# Editing a nanobody against a Pantoea cupin protein

The target is a cupin domain-containing protein from Pantoea: MKPVLFTAQQQQDLSPWEPIASPLSEPCSMHRAAETEIAQYPGTSMGIWDCTPGIWRRGLMQREYCYFLSGHCFFTPDGGETLEIKAGDSIFFPQQTHGTWDVRETVRKAFFIMGDQPV

The starting binder is a nanobody (VHH): QVQLQESGGGLVQAGGSLRLSCAASGRTSRINTMGWFRQAPGKEREFVAAVKWKSGSTYNADSVKGRFTISRDNAKNTVSLQMNSLKPEDTAVYYCAAEVILYFTVESVNYWGQGTQVTVSS

Computed backbone of the complex, before any changes:
């Protein structure tokens, strides 16, 4: 089993912008990602994700760690307190987290989505 | 855009098996993750299984782990769900779904099929 390097150049190879699937505001937030899967751990990936301003619904099925490189946003988990997130902040999402994002300034985050453990 | 068409639903006795298929057409090159959700009467739609389009990596909900197997056809426009050891609790409408950037949840899925009924009798 080898380390997986995700280089700065690979992080610049972002997908086209796409609209967020469940928007609550107009204009709709746009998002994009550069993702690399960790083949030995199915469902596990890491990458970079960008999102433009807007309010929208997001569910996260898997546990996820995020470090926000830039921007400013809020996340309100269903039934929970609103969290303000700025550049330099980290956040951990438990599995099955559902909530509302409010992106005020275009964000970039590094993410690590945690899938099942290897056998 | 992307159109999803399910097939293979039906009535089966407990302990039996079914194989669902979902064919994707349209702009399928943008698909990141494809898979299945289900919705029983009076319940919310829930995740069942998914496959990452590029790698073929799969993951399943705990409730179906060891019984259901998702696979991607080598033709790369079809996913299948092999459902074994079916229980009455698996009775639901099964929806094929696809997302194009990140995350496979009801809120994040971009495209839905029409659904196919699976009924498991005692």

Residues are numbered sequentially along each chain, without an antibody numbering scheme. All structures and binding effects described here are computed predictions, not measurements.

The site mixes hydrophobic and charged side chains. The target's Trp49, Phe111 and Ile113 form a hydrophobic patch near its Arg58, Glu64 and Lys109. The nanobody's third binding loop, CDR3, reaches this region with Leu102 and Tyr103. Its CDR2 meets the target's acidic Glu35 and Glu37, and its CDR1 meets target Glu18. Every edit is made to the nanobody, on the best design so far.

## Round 1

Lys52→Tyr with Ser57→Tyr is a probable impairment to binding. In CDR2, Lys52 forms a salt bridge with target Glu35. Tyr52 gives that up, lying against target Glu37 and Gly43 and hydrogen-bonding to Gln62, while Tyr57 adds target Gly43 to the serine's contact with Pro42. Extra aromatic surface may not repay a lost charge pair beside an acidic strand. Neither edit is kept.

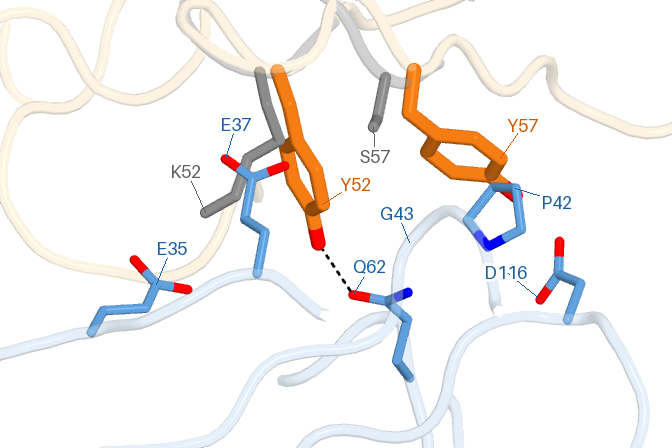
Lys52→Tyr and Ser57→Tyr near target Glu35, Glu37 and Pro42, with old side chains gray, new ones orange and target residues blue. These views use one predicted model apiece and draw its polar contacts as dashes; a bond that most other predictions lack is treated as absent in the text.

## Round 2

The Leu102→Arg variant is predicted to lose a great deal of affinity. Leu102 rests on target Trp49, Phe111 and Ile113, whereas the variant cannot be placed reliably on the target. A likely reason is the cost of bringing an insufficiently balanced charge into hydrophobic surroundings. Leucine stays.

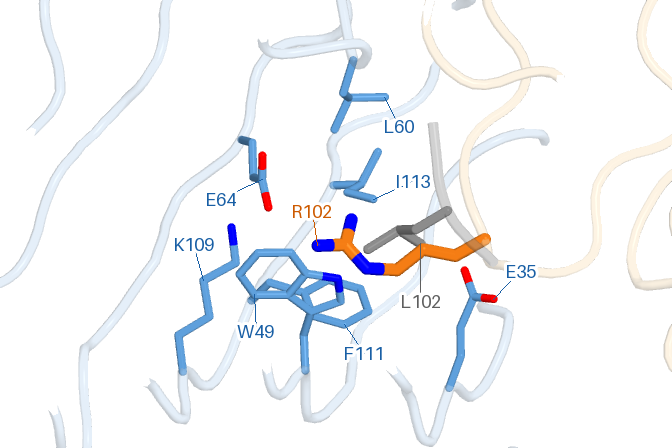
Leu102→Arg beside target Trp49, Phe111 and Ile113.

## Round 3

For Ile101→Phe, the prediction is weaker binding than the best design so far. In CDR3, Ile101 touches target Glu18, His31 and Arg32. The ring leaves Glu18 and reaches target Ala33 and Trp49, while the binder's Leu102 loses Trp49 and its Tyr59 and Val100 also lose contacts. The larger side chain appears to displace its neighbours, and it is dropped.

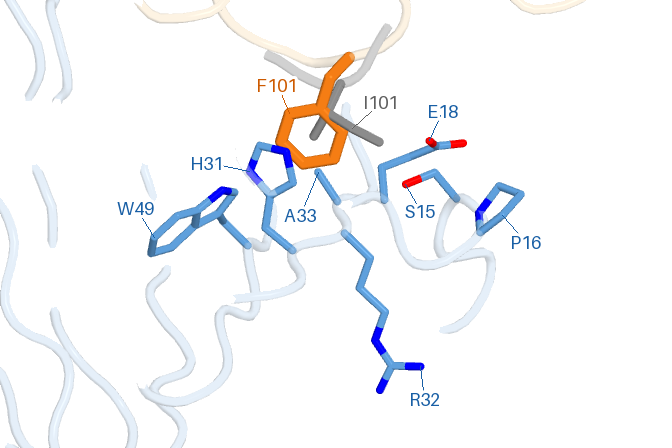
Ile101→Phe among target Glu18, His31, Arg32 and Trp49.

## Round 4

Following Arg30→Ser, the target is expected to be bound about as well as before. The salt bridge from Arg30 in CDR1 to target Glu18 disappears, and serine finds no lasting partner. That bridge seems to add little, as is common when water competes for the charges. The starting design remains the best so far.

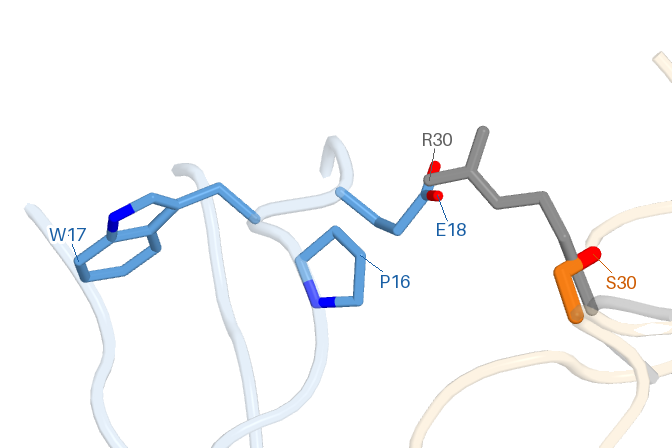
Arg30→Ser near target Pro16, Trp17 and Glu18.

## Round 5

Arg30→Trp with Tyr103→Leu is a severe predicted impairment. Tyr103 lies against target Arg58, Leu60 and Ile113 and hydrogen-bonds to Glu64 and Lys109, which a leucine side chain cannot do. That loss is a plausible cause, but the variant has no dependable bound structure, and the bulky Trp30 may contribute. Both edits are discarded.

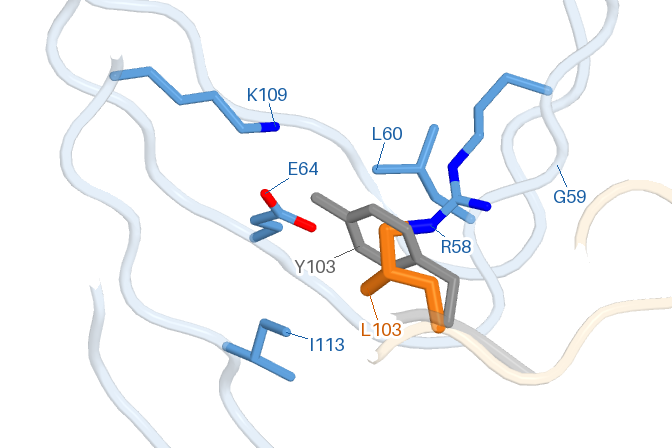
Tyr103→Leu beside target Arg58, Glu64 and Lys109.

## Round 6

The variant with Ser55→Gly and Tyr103→Leu is predicted to lose much of its affinity. Glycine removes the CDR2 hydroxyl that can hydrogen-bond to target Glu37, and again no convincing complex emerges. Leu103 is common to this round and the previous one, which suggests, without isolating it, that a purely nonpolar side chain suits this charged spot poorly. Neither edit is kept.

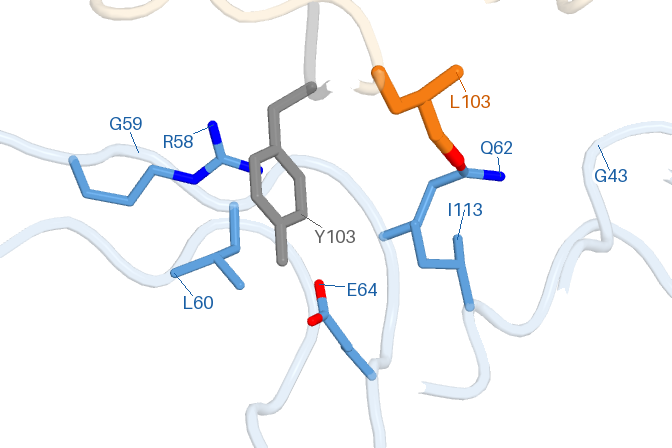
Tyr103→Leu near target Arg58, Leu60 and Glu64.

## Round 7

For Lys52→Arg with Leu102→Phe, the computed verdict is weakened binding. Arg52 keeps the salt bridge to target Glu35 and also pairs with Glu37. Phe102 keeps the hydrophobic patch and extends to target Ala33 and Glu35. These richer contacts do not explain the decline, and the pair is dropped.

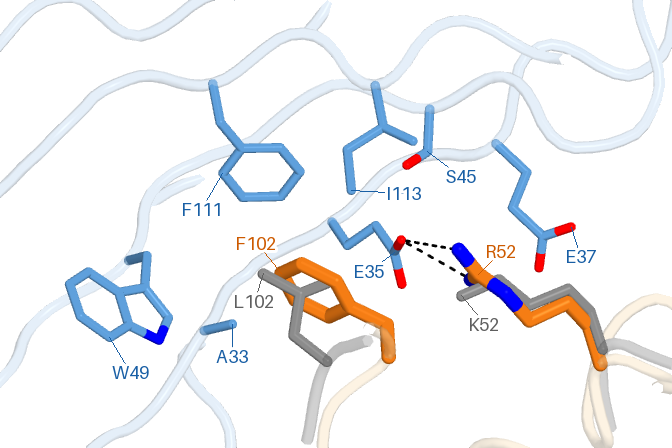
Lys52→Arg and Leu102→Phe with target Glu35, Glu37, Trp49 and Phe111.

## Round 8

Following Arg30→Lys and Lys52→Met, the target is expected to be bound far more weakly. The variant's position on the target is uncertain. Position 30 keeps its charge and has already tolerated serine, so suspicion falls on Met52, which cannot form a salt bridge with target Glu35. The edits are not tested apart, and neither is kept.

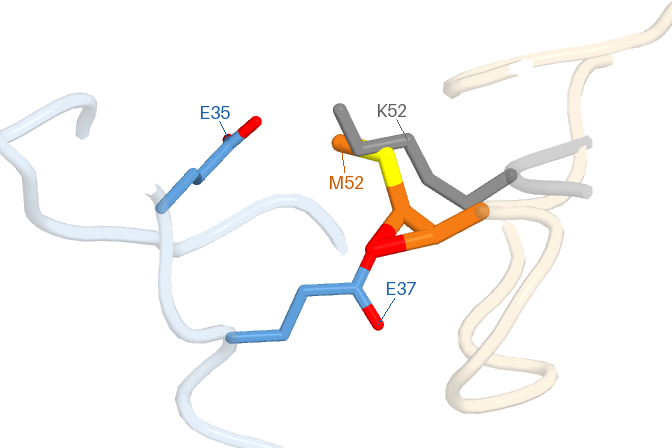
Lys52→Met facing target Glu35 and Glu37.

## Round 9

Lys52→Arg with Tyr103→Ser is a probable impairment. Arg52 again pairs with target Glu35 and Glu37. Ser103 hydrogen-bonds to the backbone of target Gly59, but lacks the tyrosine's packing and its reach to target Glu64 and Lys109. Those losses may explain the result, though Arg52 could share the blame. The starting design stands.

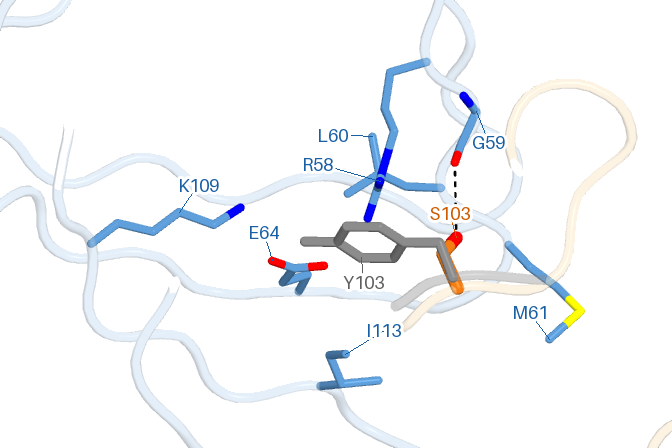
Tyr103→Ser near target Gly59, Glu64 and Lys109.

## Round 10

The Ile101→Val variant is predicted to gain affinity. Valine, one carbon smaller, touches the same target residues: Glu18, His31 and Arg32. The binder's Glu107 loses its salt bridge to target Arg57, so the contacts offer no clear reason for the gain. A compact branched side chain may simply fit more easily. Val101 is carried forward.

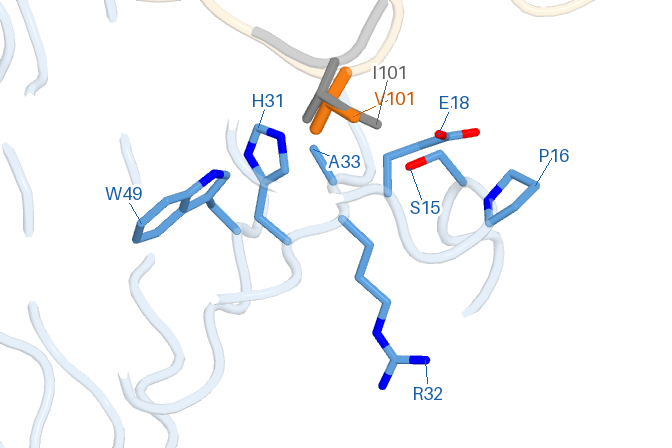
Ile101→Val against target Glu18, His31 and Arg32.

## Round 11

For Leu102→Arg, now alongside Val101, the prediction is much weaker binding than the best design so far. Arginine keeps target Trp49 and Phe111 and forms a salt bridge with Glu64, but gives up the leucine's contacts with target Ala33, Glu35 and Ile113. It also sits close to the target's positive Arg58 and Lys109, where repulsion may outweigh the new bridge. The edit is dropped.

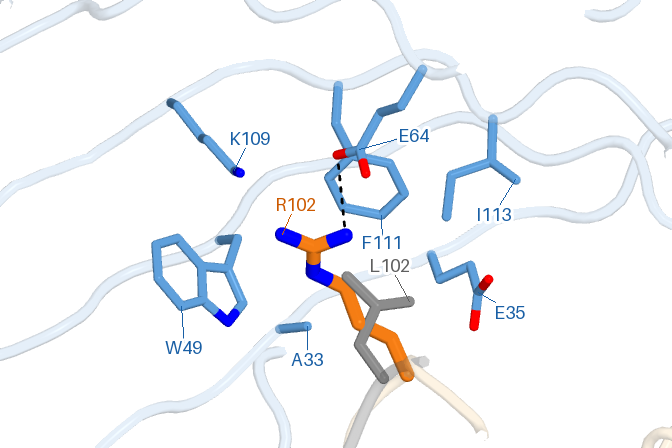
Leu102→Arg among target Trp49, Glu64, Lys109 and Phe111.

## Round 12

Following Phe104→Met and Val109→Glu, binding is expected to be far worse. Before the edits, these CDR3 residues only graze target Met61 and Ala21, respectively, yet the variant yields no trustworthy complex. Such slight contacts do not explain the loss, so one or both residues may instead support the loop's shape. Phe104 and Val109 stay.

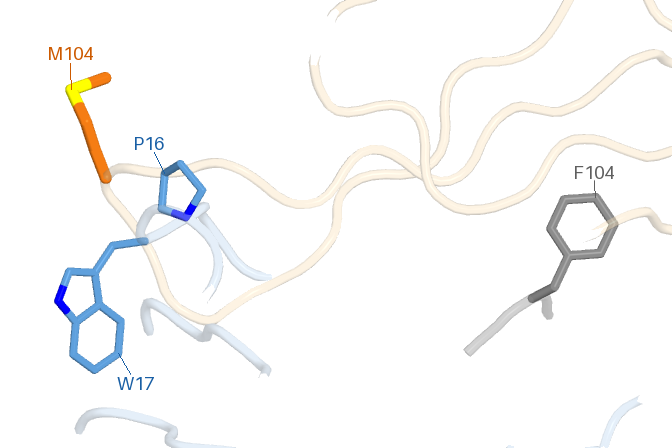
Phe104→Met, overlaid on the earlier design's pose, with target Pro16 and Trp17.

## Round 13

Val100→Leu with Ser108→Met is a probable improvement. Leu100 retains the valine's contact with target Glu18. Ser108 only brushes the target in the best design so far, whereas the longer methionine settles against target Trp56. Elsewhere, the binder's Ser57 and Glu107 gain hydrogen bonds to target Glu37 and the Gly59 backbone, while its Asn32 loses a bond to target Glu35.

Methionine packs well against aromatic rings, an appealing explanation, although the credit belongs to the pair. Both edits join Val101.

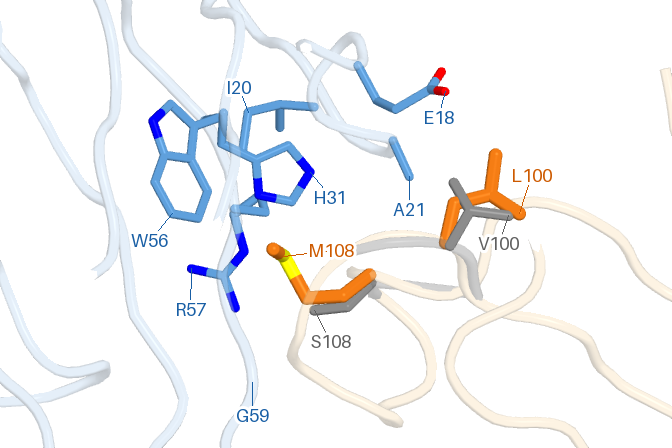
Val100→Leu and Ser108→Met with target Glu18, Ala21 and Trp56.

## Round 14

The variant with Thr58→Asp and Phe104→Tyr is predicted to lose affinity sharply. Position 58 in CDR2 stays at the fringe of the interface, while Tyr104 trades a glancing touch on target Met61 for packing against Gln62. Meanwhile, the binder's Leu102 loses target Trp49 and Ile113. Changes at the rim may thus unseat the centre, and neither is kept.

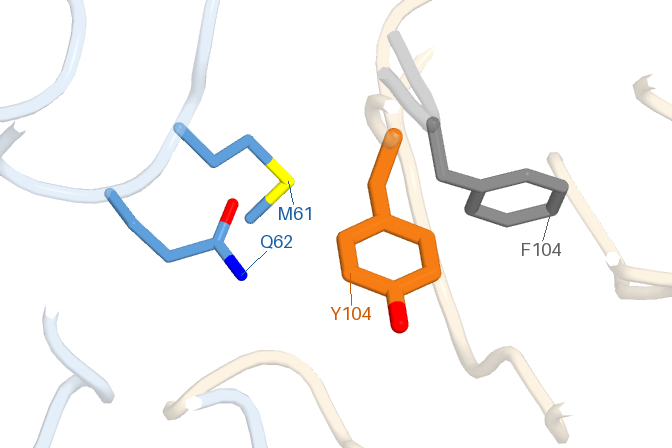
Phe104→Tyr beside target Met61 and Gln62.

## Round 15

For Leu102→Arg with Tyr103→Asp, the computed verdict is improved binding. As in round 11, Arg102 covers less surface than leucine, lying on target Trp49 and Phe111 and pairing with Glu64, close to Arg58 and Lys109. Asp103 gives up the tyrosine's packing and hydrogen-bond network for a salt bridge with target Arg58, though it sits near the like-charged Glu64.

The aspartate plausibly offsets the positive charge around Arg102, so that the two binder residues complement the target's mixed charges. An edit that is unfavourable alone can therefore belong to a favourable pair, although Leu100 and Met108 are also new since round 11. Both edits are carried forward.

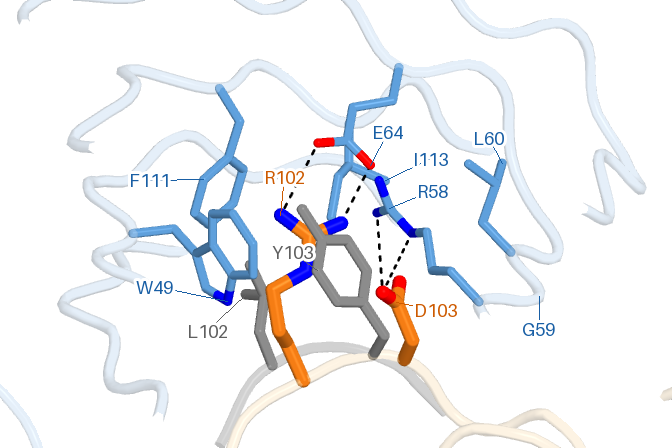
Leu102→Arg and Tyr103→Asp among target Trp49, Arg58, Glu64 and Phe111.

## Round 16

Following Leu100→Tyr, the target is expected to be bound less well than by the best design so far. Tyrosine touches target Glu18 as leucine does, but the binder's Arg30 stops packing there, while its Asn32 and Lys52 gain contacts with target Glu35 and Glu37. The ring may crowd the area around Glu18, though these mixed changes do not settle the cause. Leu100 stays.

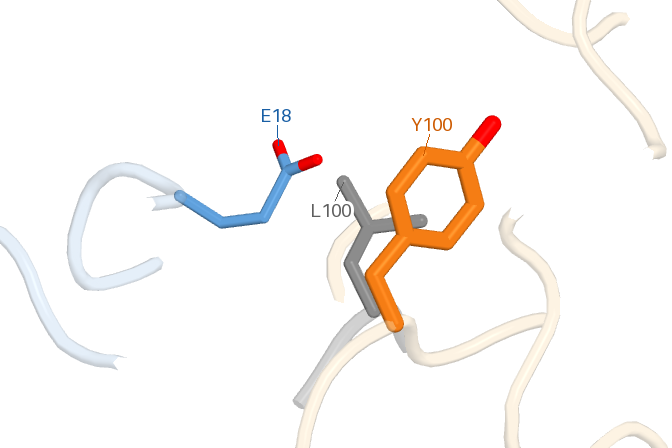
Leu100→Tyr next to target Glu18.

## Round 17

Val101→Leu with Arg102→Leu is a probable impairment. Leu101 keeps target His31, Arg32 and Ala33 but loses Glu18, as phenylalanine does in round 3. Leu102 still rests on target Trp49 and Phe111 but cannot pair with Glu64, which may leave the repulsion between that glutamate and the binder's Asp103 unrelieved. Neither edit is kept.

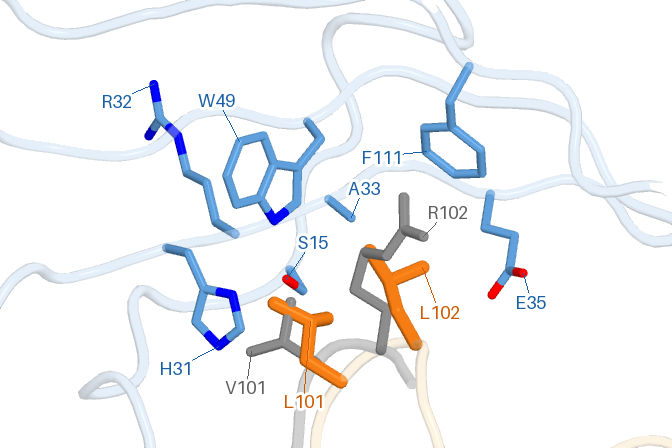
Val101→Leu and Arg102→Leu with target His31, Arg32, Trp49 and Phe111.

## The resulting design

The best design overall comes from round 15 and carries Val100→Leu, Ile101→Val, Leu102→Arg, Tyr103→Asp and Ser108→Met, all in CDR3. It is predicted to bind far better than the starting nanobody, and its interface is modelled with confidence.

Its sequence is: QVQLQESGGGLVQAGGSLRLSCAASGRTSRINTMGWFRQAPGKEREFVAAVKWKSGSTYNADSVKGRFTISRDNAKNTVSLQMNSLKPEDTAVYYCAAELVRDFTVEMVNYWGQGTQVTVSS

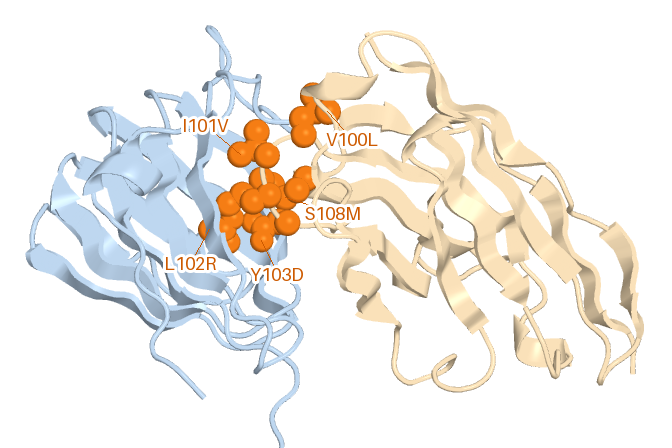
The whole final complex, with the target pale blue, the binder pale orange and the side chains that differ from the start as orange spheres.

## What this target wants from a binder

The predictions favour treating binder positions 102 and 103 as a unit. Leucine with tyrosine is workable, but arginine with aspartate does better, pairing with target Glu64 and Arg58 while still covering Trp49 and Phe111. They also favour a compact valine at 101 and, taken together, leucine at 100 against target Glu18 and methionine at 108 against target Trp56.

Around this centre, the favoured design keeps a positive Lys52 for target Glu35 and the small, polar Ser55 and Ser57 for target Glu37. Its Thr105 bonds to the backbone of target Gly59, and its Glu107 engages target Arg57 and His98, though no edit tests either. Its Arg30 salt bridge appears dispensable, at least in the starting design.

The predictions argue against Arg102 without an acidic neighbour, and against aromatic rings at 100 or 101. With less certainty, because these edits come only in pairs, they also discourage leucine at 103, replacing Lys52, and altering Thr58, Phe104 or Val109, however lightly those three binder residues touch the target.